# Mutating a nanobody against a thioredoxin-like protein

The target is the thioredoxin-like negative regulator of GroEL from Pseudoteredinibacter isoporae.

Target sequence: MSNRLIELSKSGHTSNPPLLLLWFSAQWCGPCRTMIPVFNQAQDSYAEVMNIIKVDVDQEQQLVSEFGIRAVPSFVLVGPNGVVDSRSGLAGYEELSQWFDHHLATFQN

Starting nanobody, numbered sequentially rather than by an antibody scheme: QVQLVESGGGLVQPGGSLRLSCAASGFTLSDYDMGWFRQDPGKEREFVAALNEPGDDTAYADSVKGRFTISRDNAKNTLYLQMNNPKPEDTAVYYCARFNDDMVILPSGGGDYWGQGTQVTVSS

Predicted starting complex, target first:
């Protein structure tokens, strides 16, 4: 893990949840804006088990390169042992919650 | 058949103004989110400005806010970038781009639909 990723894993919360979601986004990205309500809902629902961090691709070019991000929105799920999964493109809450729940169940084992 | 052709670049003095054009063919420009990017030699392309499909929302890089304005003329199927008070650091090749509906390809990820670019040089 890069030092920048370690910094991000600690930001935004006082606890240290088992999962970190990196949401790669840009201010000029229409689909990214559409997803803001979805991510607010996810933050509310998953606060105890997941830290959701918005990564601005214009400000975090090193992270974009590190994770090979080629499009926005993109999502990288990071667990204690590194990257768990990734996906790209517009998604609804139900789709994302199923994806989160799948990996949360795997993480507890 | 989709084409984007940028024009209007050239040499400009600091504090002057320049308007770039991006003529679209093969599609209706007002059906898509559109944007401008720029690239210095040896560097990655960087975001400059974007205009959403309805035409009622814009976004700008911090470095150009208050100086550059994105707009379009639907009758001419043309996107514009008005560059006021340019600075030497604005020197670059400028590209227009058409964005996808469900995700937007980063400049480093290869373009969906990008023009060939127009050079802007701001004298020091």
């Amino acid at each position: 893990m890069s030092n920048r990723l370690i910094e991000l894993s600690k930001s935004g919360h006082t606890s240290n949840p088992p999962l970190l979601l990196l949401w790669f986004s840009a201010q000029w990205c229409g689909p990214c804006r559409t997803m803001i309500p979805v991510f607010n809902q996810a933050q509310d629902s998953y606060a105890e088990v997941m830290n959701i961090i918005k990564v601005d691709v214009d400000q975090e070019q090193q992270l974009v390169s590190e994770f090979g991000i080629r499009a926005v929105p993109s999502f990288v799920l990071v667990g204690p042992n590194g990257v768990v999964d990734s996906r790209s493109g517009l998604a609804g809450y139900e789709e994302l919650s199923q994806w989160f729940d799948h990996h949360l169940a795997t993480f507890q084992n | 058949q989709v084409q984007l052709v940028e024009s209007g670049g050239g040499l400009v003095q600091p504090g002057g103004s320049l308007r770039l054009s991006c003529a679209a063919s093969g599609f209706t420009l007002s059906d898509y989110d559109m944007g401008w990017f720029r690239q210095d030699p040896g560097k990655e392309r960087e975001f400059v400005a974007a205009l959403n499909e309805p035409g009622d929302d814009t976004a700008y890089a911090d470095s150009v806010k208050g100086r550059f304005t994105i707009s379009r003329d639907n009758a001419k199927n043309t996107l514009y970038l008005q560059m006021n008070n340019p600075k030497p650091e604005d020197t670059a090749v400028y590209y227009c781009a058409r964005f996808n509906d469900d995700m937007v390809i980063l400049p480093s990820g290869g373009g969906d639909y990008w023009g060939q670019g127009t050079q802007v040089t701001v004298s020091s």

Every structure and every verdict on binding here comes from a computed model of the interface, not from measurement.

## Step 1: N100D and L106Y

Problem: What do N100D and L106Y do together in the binder's CDR3 loop?

Solution: The ranking stays about level, and the starting design remains the parent sequence. Neither version docks reliably, so there are no contacts to compare.

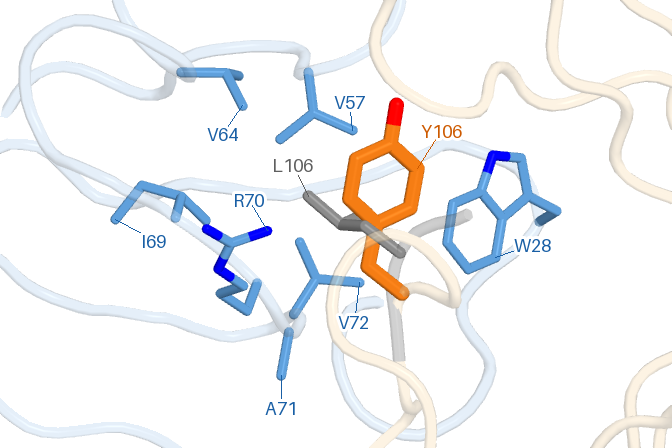
L106Y near target W28, I69 and R70, with the old side chain gray, the new one orange and target residues blue. Dashes in these pictures mark polar contacts in a single prediction; only those that persist from model to model count as bonds in the text.

## Step 2: M103N

Problem: How does M103N, a shorter, polar side chain in CDR3, fare?

Solution: It ranks higher and joins the parent sequence. The previously uncertain binder now takes a defined position, with N103 against target G89. Asparagine may fit this stretch of backbone more easily than the longer methionine.

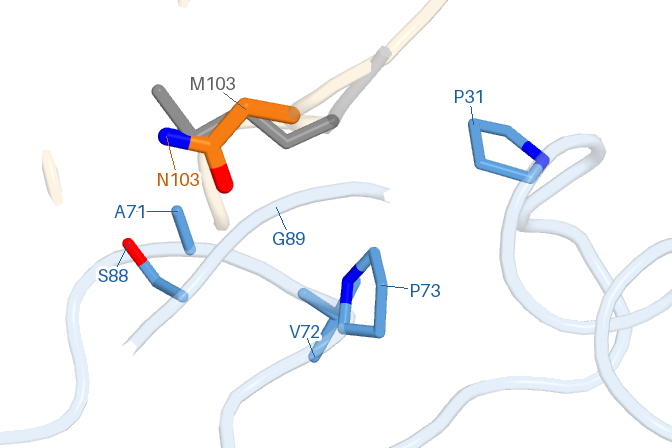
M103N beside target P73, S88 and G89.

## Step 3: F99V and D102T

Problem: What follows from pairing F99V with D102T in CDR3?

Solution: The modelled interface deteriorates, and both are dropped. In the parent sequence, F99 meets target W28 and D102 forms a backbone hydrogen bond with target L90. The variant has no reliable placement, and neither mutation can be blamed alone.

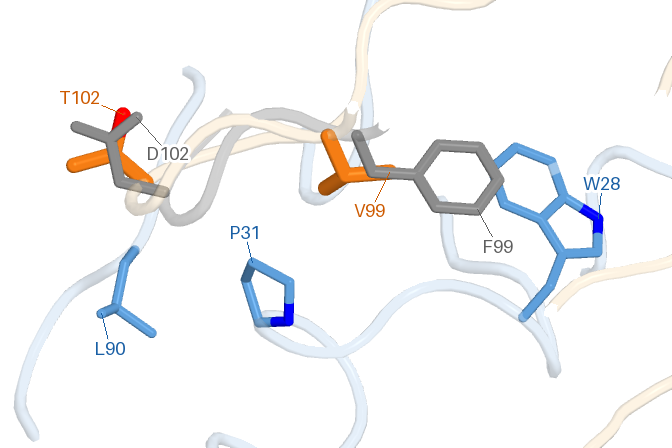
F99V and D102T with target W28, P31 and L90.

## Step 4: N52E

Problem: How does a negative charge in CDR2, from N52E, affect the design?

Solution: It ranks lower, so N52 stays. The asparagine grazes target R33, and although glutamate could in principle pair with that arginine, the docking becomes uncertain.

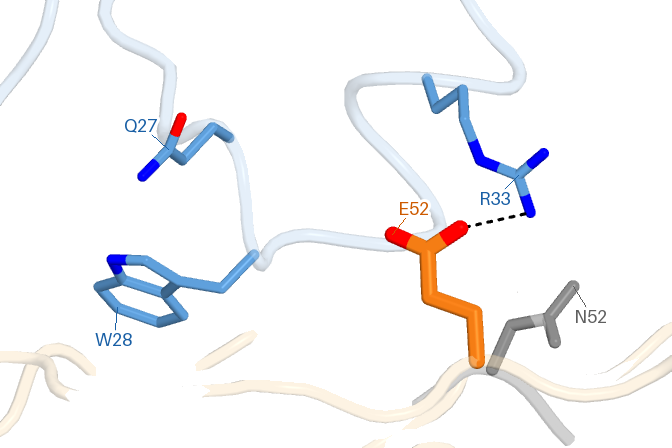
N52E near target Q27, W28 and R33.

## Step 5: N52F

Problem: What does N52F, an aromatic ring at the same position, do?

Solution: It is predicted to boost binding greatly and is kept. Where asparagine only skims target R33, F52 rests against target W28, G30 and R33. This broader packing probably outweighs the contact lost between binder L106 and target A71.

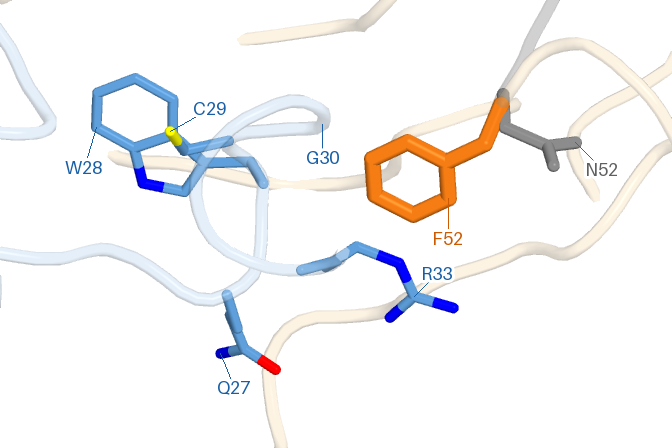
N52F beside target W28, G30 and R33.

## Step 6: F99S

Problem: What happens when F99S puts a small, polar residue in CDR3?

Solution: The design ranks far lower and is discarded. Serine keeps no steady hold on the target, suggesting that the F99 ring is needed to cover target W28.

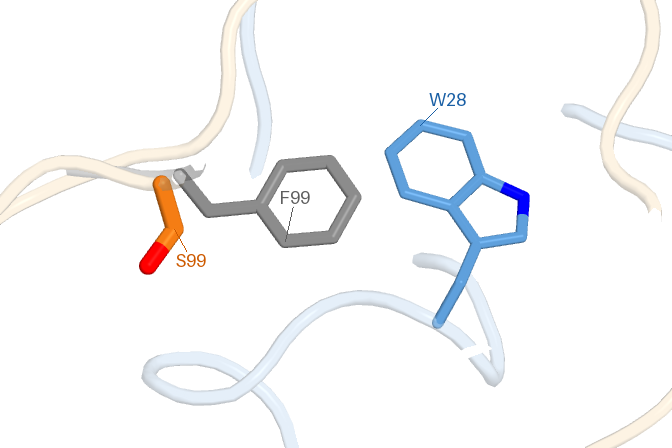
F99S beside target W28.

## Step 7: P107L

Problem: How does CDR3 respond when P107L exchanges a rigid proline for leucine?

Solution: Predicted binding hardly moves, and the parent sequence stands. Proline touches only target W28, while leucine also reaches I69, R70, A71 and V72 and hydrogen-bonds to R70 through the backbone. Meanwhile, the backbone bond to target L90 passes from binder D102 to N103, and both binder residues lose packing, perhaps cancelling the gain.

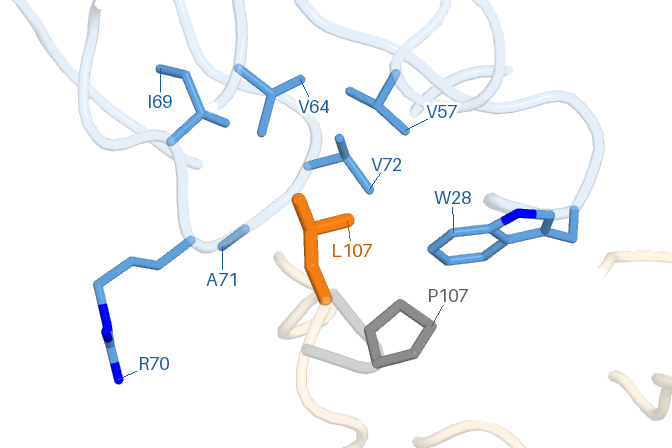
P107L among target W28, I69, R70 and V72.

## Step 8: F99Y

Problem: What is the effect of F99Y, which adds a hydroxyl to the ring?

Solution: It is predicted to diminish binding, so F99 stays. Either ring lies against target W28, and binder L106 even regains target A71, so the contacts do not explain the decline.

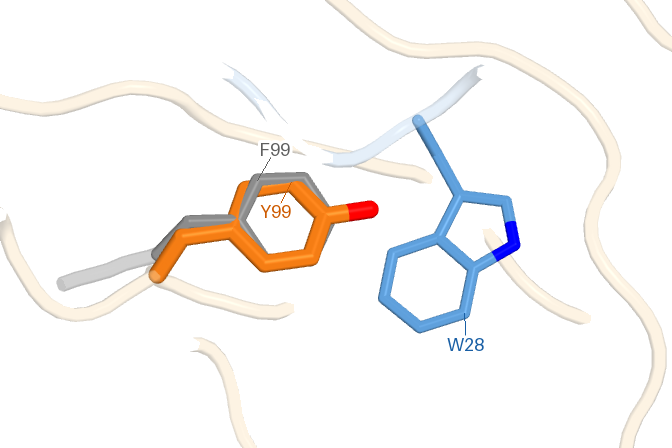
F99Y next to target W28.

## Step 9: D102G

Problem: What comes of removing a CDR3 side chain with D102G?

Solution: The mutation is predicted to be harmless, but is not adopted. Glycine gives up packing against target L90 yet keeps the backbone hydrogen bond, which suggests that the aspartate side chain is dispensable.

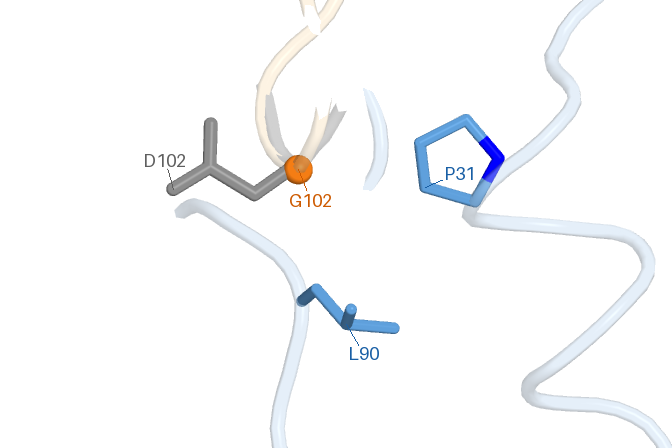
D102G near target P31 and L90.

## Step 10: N103G

Problem: How does glycine fare one position along, in N103G?

Solution: The design ranks lower, and N103 is retained. Contact with target G89 gives way to faint touches on P31 and V72, and binder D102 loses its packing against target L90. A new hydrogen bond from binder Y60 to target Q27 apparently cannot compensate.

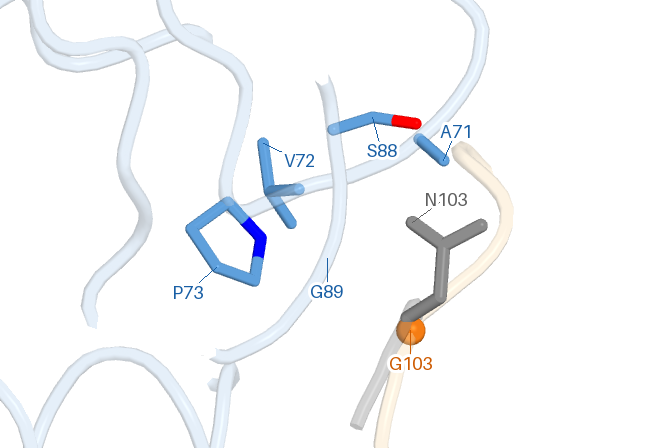
N103G with target V72, P73 and G89.

## Step 11: L106E and P107L

Problem: What results from combining L106E and P107L in CDR3?

Solution: The modelled interface improves greatly, and both enter the parent sequence. L107 takes over most of L106's role, nestling against target W28, I69, R70 and V72 and making the backbone bond to R70. E106 only brushes target R70 and A71. Binder A59 and Y60 engage target Q27, and binder N103 replaces D102 in bonding to target L90.

P107L alone is neutral, so L106E matters in this pairing, though it is untested by itself. Two adjacent leucines may compete for one hydrophobic patch, whereas glutamate can comfortably face water.

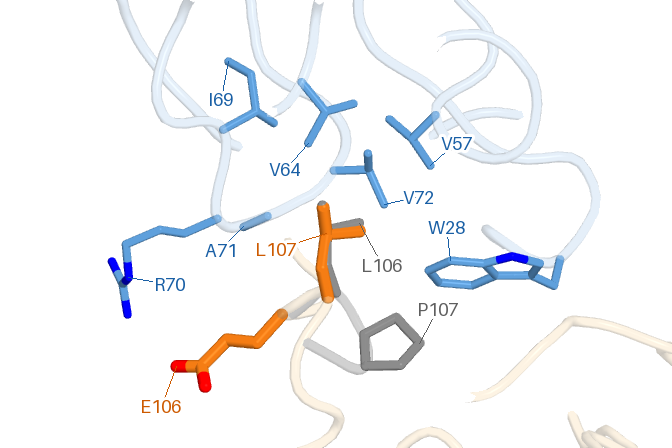
L106E and P107L among target W28, I69, R70, A71 and V72.

## Step 12: V104S

Problem: How does the polar CDR3 mutation V104S compare?

Solution: It ranks about the same and is left out. Valine sits against target G89, while serine merely grazes it and nearby residues, so that packing seems to contribute little.

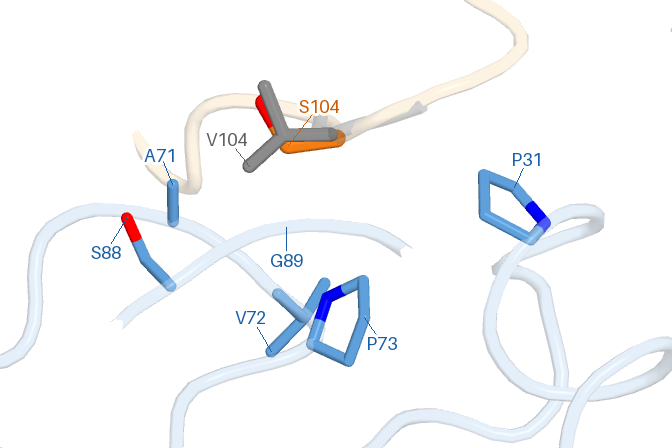
V104S near target P31, V72, P73 and G89.

## Step 13: E53R

Problem: What does reversing a CDR2 charge with E53R do?

Solution: It is predicted to be very harmful and is rejected. Neither side chain steadily touches the target, and binder V104 and L107 actually gain contacts, leaving the drop unexplained. Longer-range charge repulsion is one possibility.

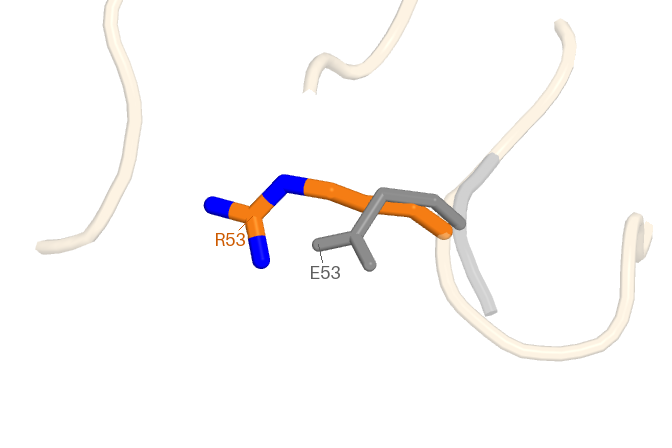
E53R, with no target residue close enough to draw.

## Step 14: F99Q

Problem: What happens when F99Q replaces the ring with an amide?

Solution: The modelled interface deteriorates sharply, so F99 remains. Glutamine scarcely reaches target W28, while binder A59 loses target Q27 and binder N103 loses a hydrogen bond to target L90. The ring may help seat the whole binder.

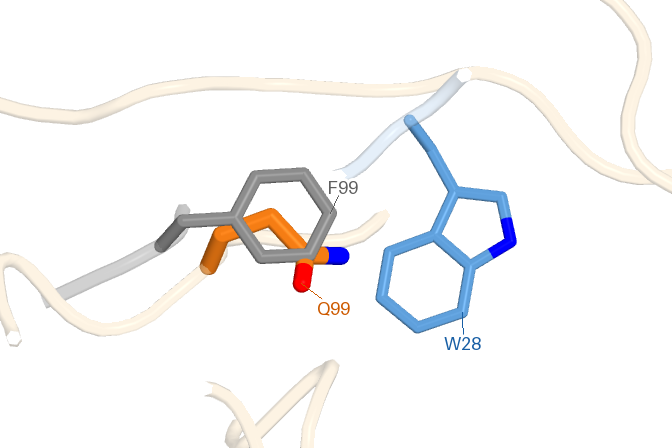
F99Q beside target W28.

## Step 15: G55D

Problem: How does adding an acid to CDR2 through G55D turn out?

Solution: Predicted binding is essentially unchanged, and G55 stays. Glycine has no lasting target contact, whereas aspartate forms a salt bridge with target R33. The cost of stripping water from the charges may offset the attraction.

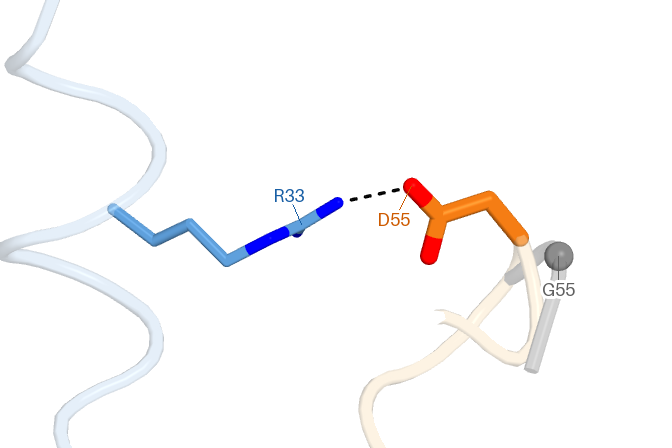
G55D with target R33.

## Step 16: D102W

Problem: What does D102W, a large aromatic in CDR3, bring?

Solution: It ranks far lower and is not kept. Aspartate lightly touches target P31 and L90, and tryptophan presses against L90. The added contact does not explain the loss, though the bulk may strain the loop.

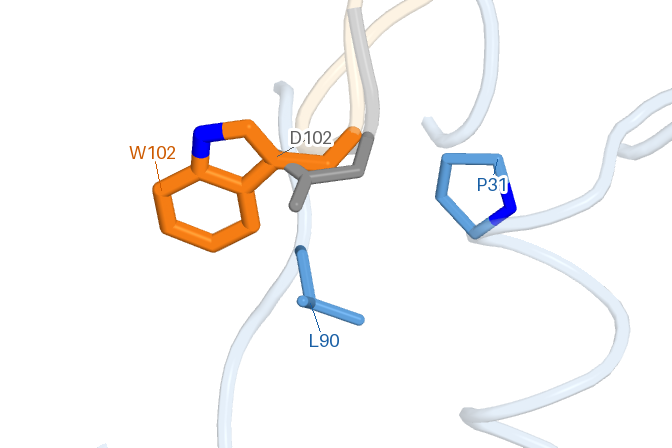
D102W near target P31 and L90.

## The resulting design

The best design carries N52F, M103N, L106E and P107L. It ranks far higher than the start, and its interface is predicted with confidence.

Final sequence: QVQLVESGGGLVQPGGSLRLSCAASGFTLSDYDMGWFRQDPGKEREFVAALFEPGDDTAYADSVKGRFTISRDNAKNTLYLQMNNPKPEDTAVYYCARFNDDNVIELSGGGDYWGQGTQVTVSS

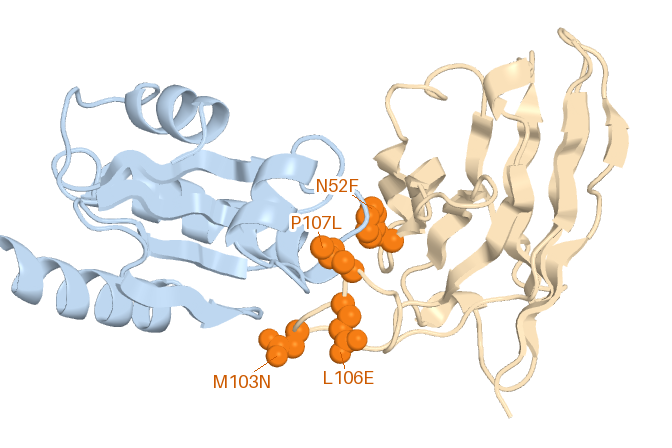
The whole final complex, with the target pale blue, the binder pale orange and side chains that differ from the start as orange spheres.

## What does this target want from a binder?

The predictions favor a nonpolar enclosure for target W28, built from binder F37, F47, A50, F52, F99, I105 and L107. Phenylalanine is the best residue tried at both 52 and 99.

They also favor backbone hydrogen bonds from binder N103, I105 and L107 to target L90, V72 and R70, respectively. Asparagine outranks methionine and glycine at 103, and leucine at 107 pays off alongside glutamate at 106. Binder D57 forms a salt bridge with target R33, and binder A59 and Y60 hold target Q27, though none of these is varied.

The models argue against serine, glutamine or even tyrosine at binder position 99, glutamate at 52, arginine at 53 and tryptophan at 102. They tolerate small residues at 102 and 104, and they do not necessarily reward an extra contact or salt bridge.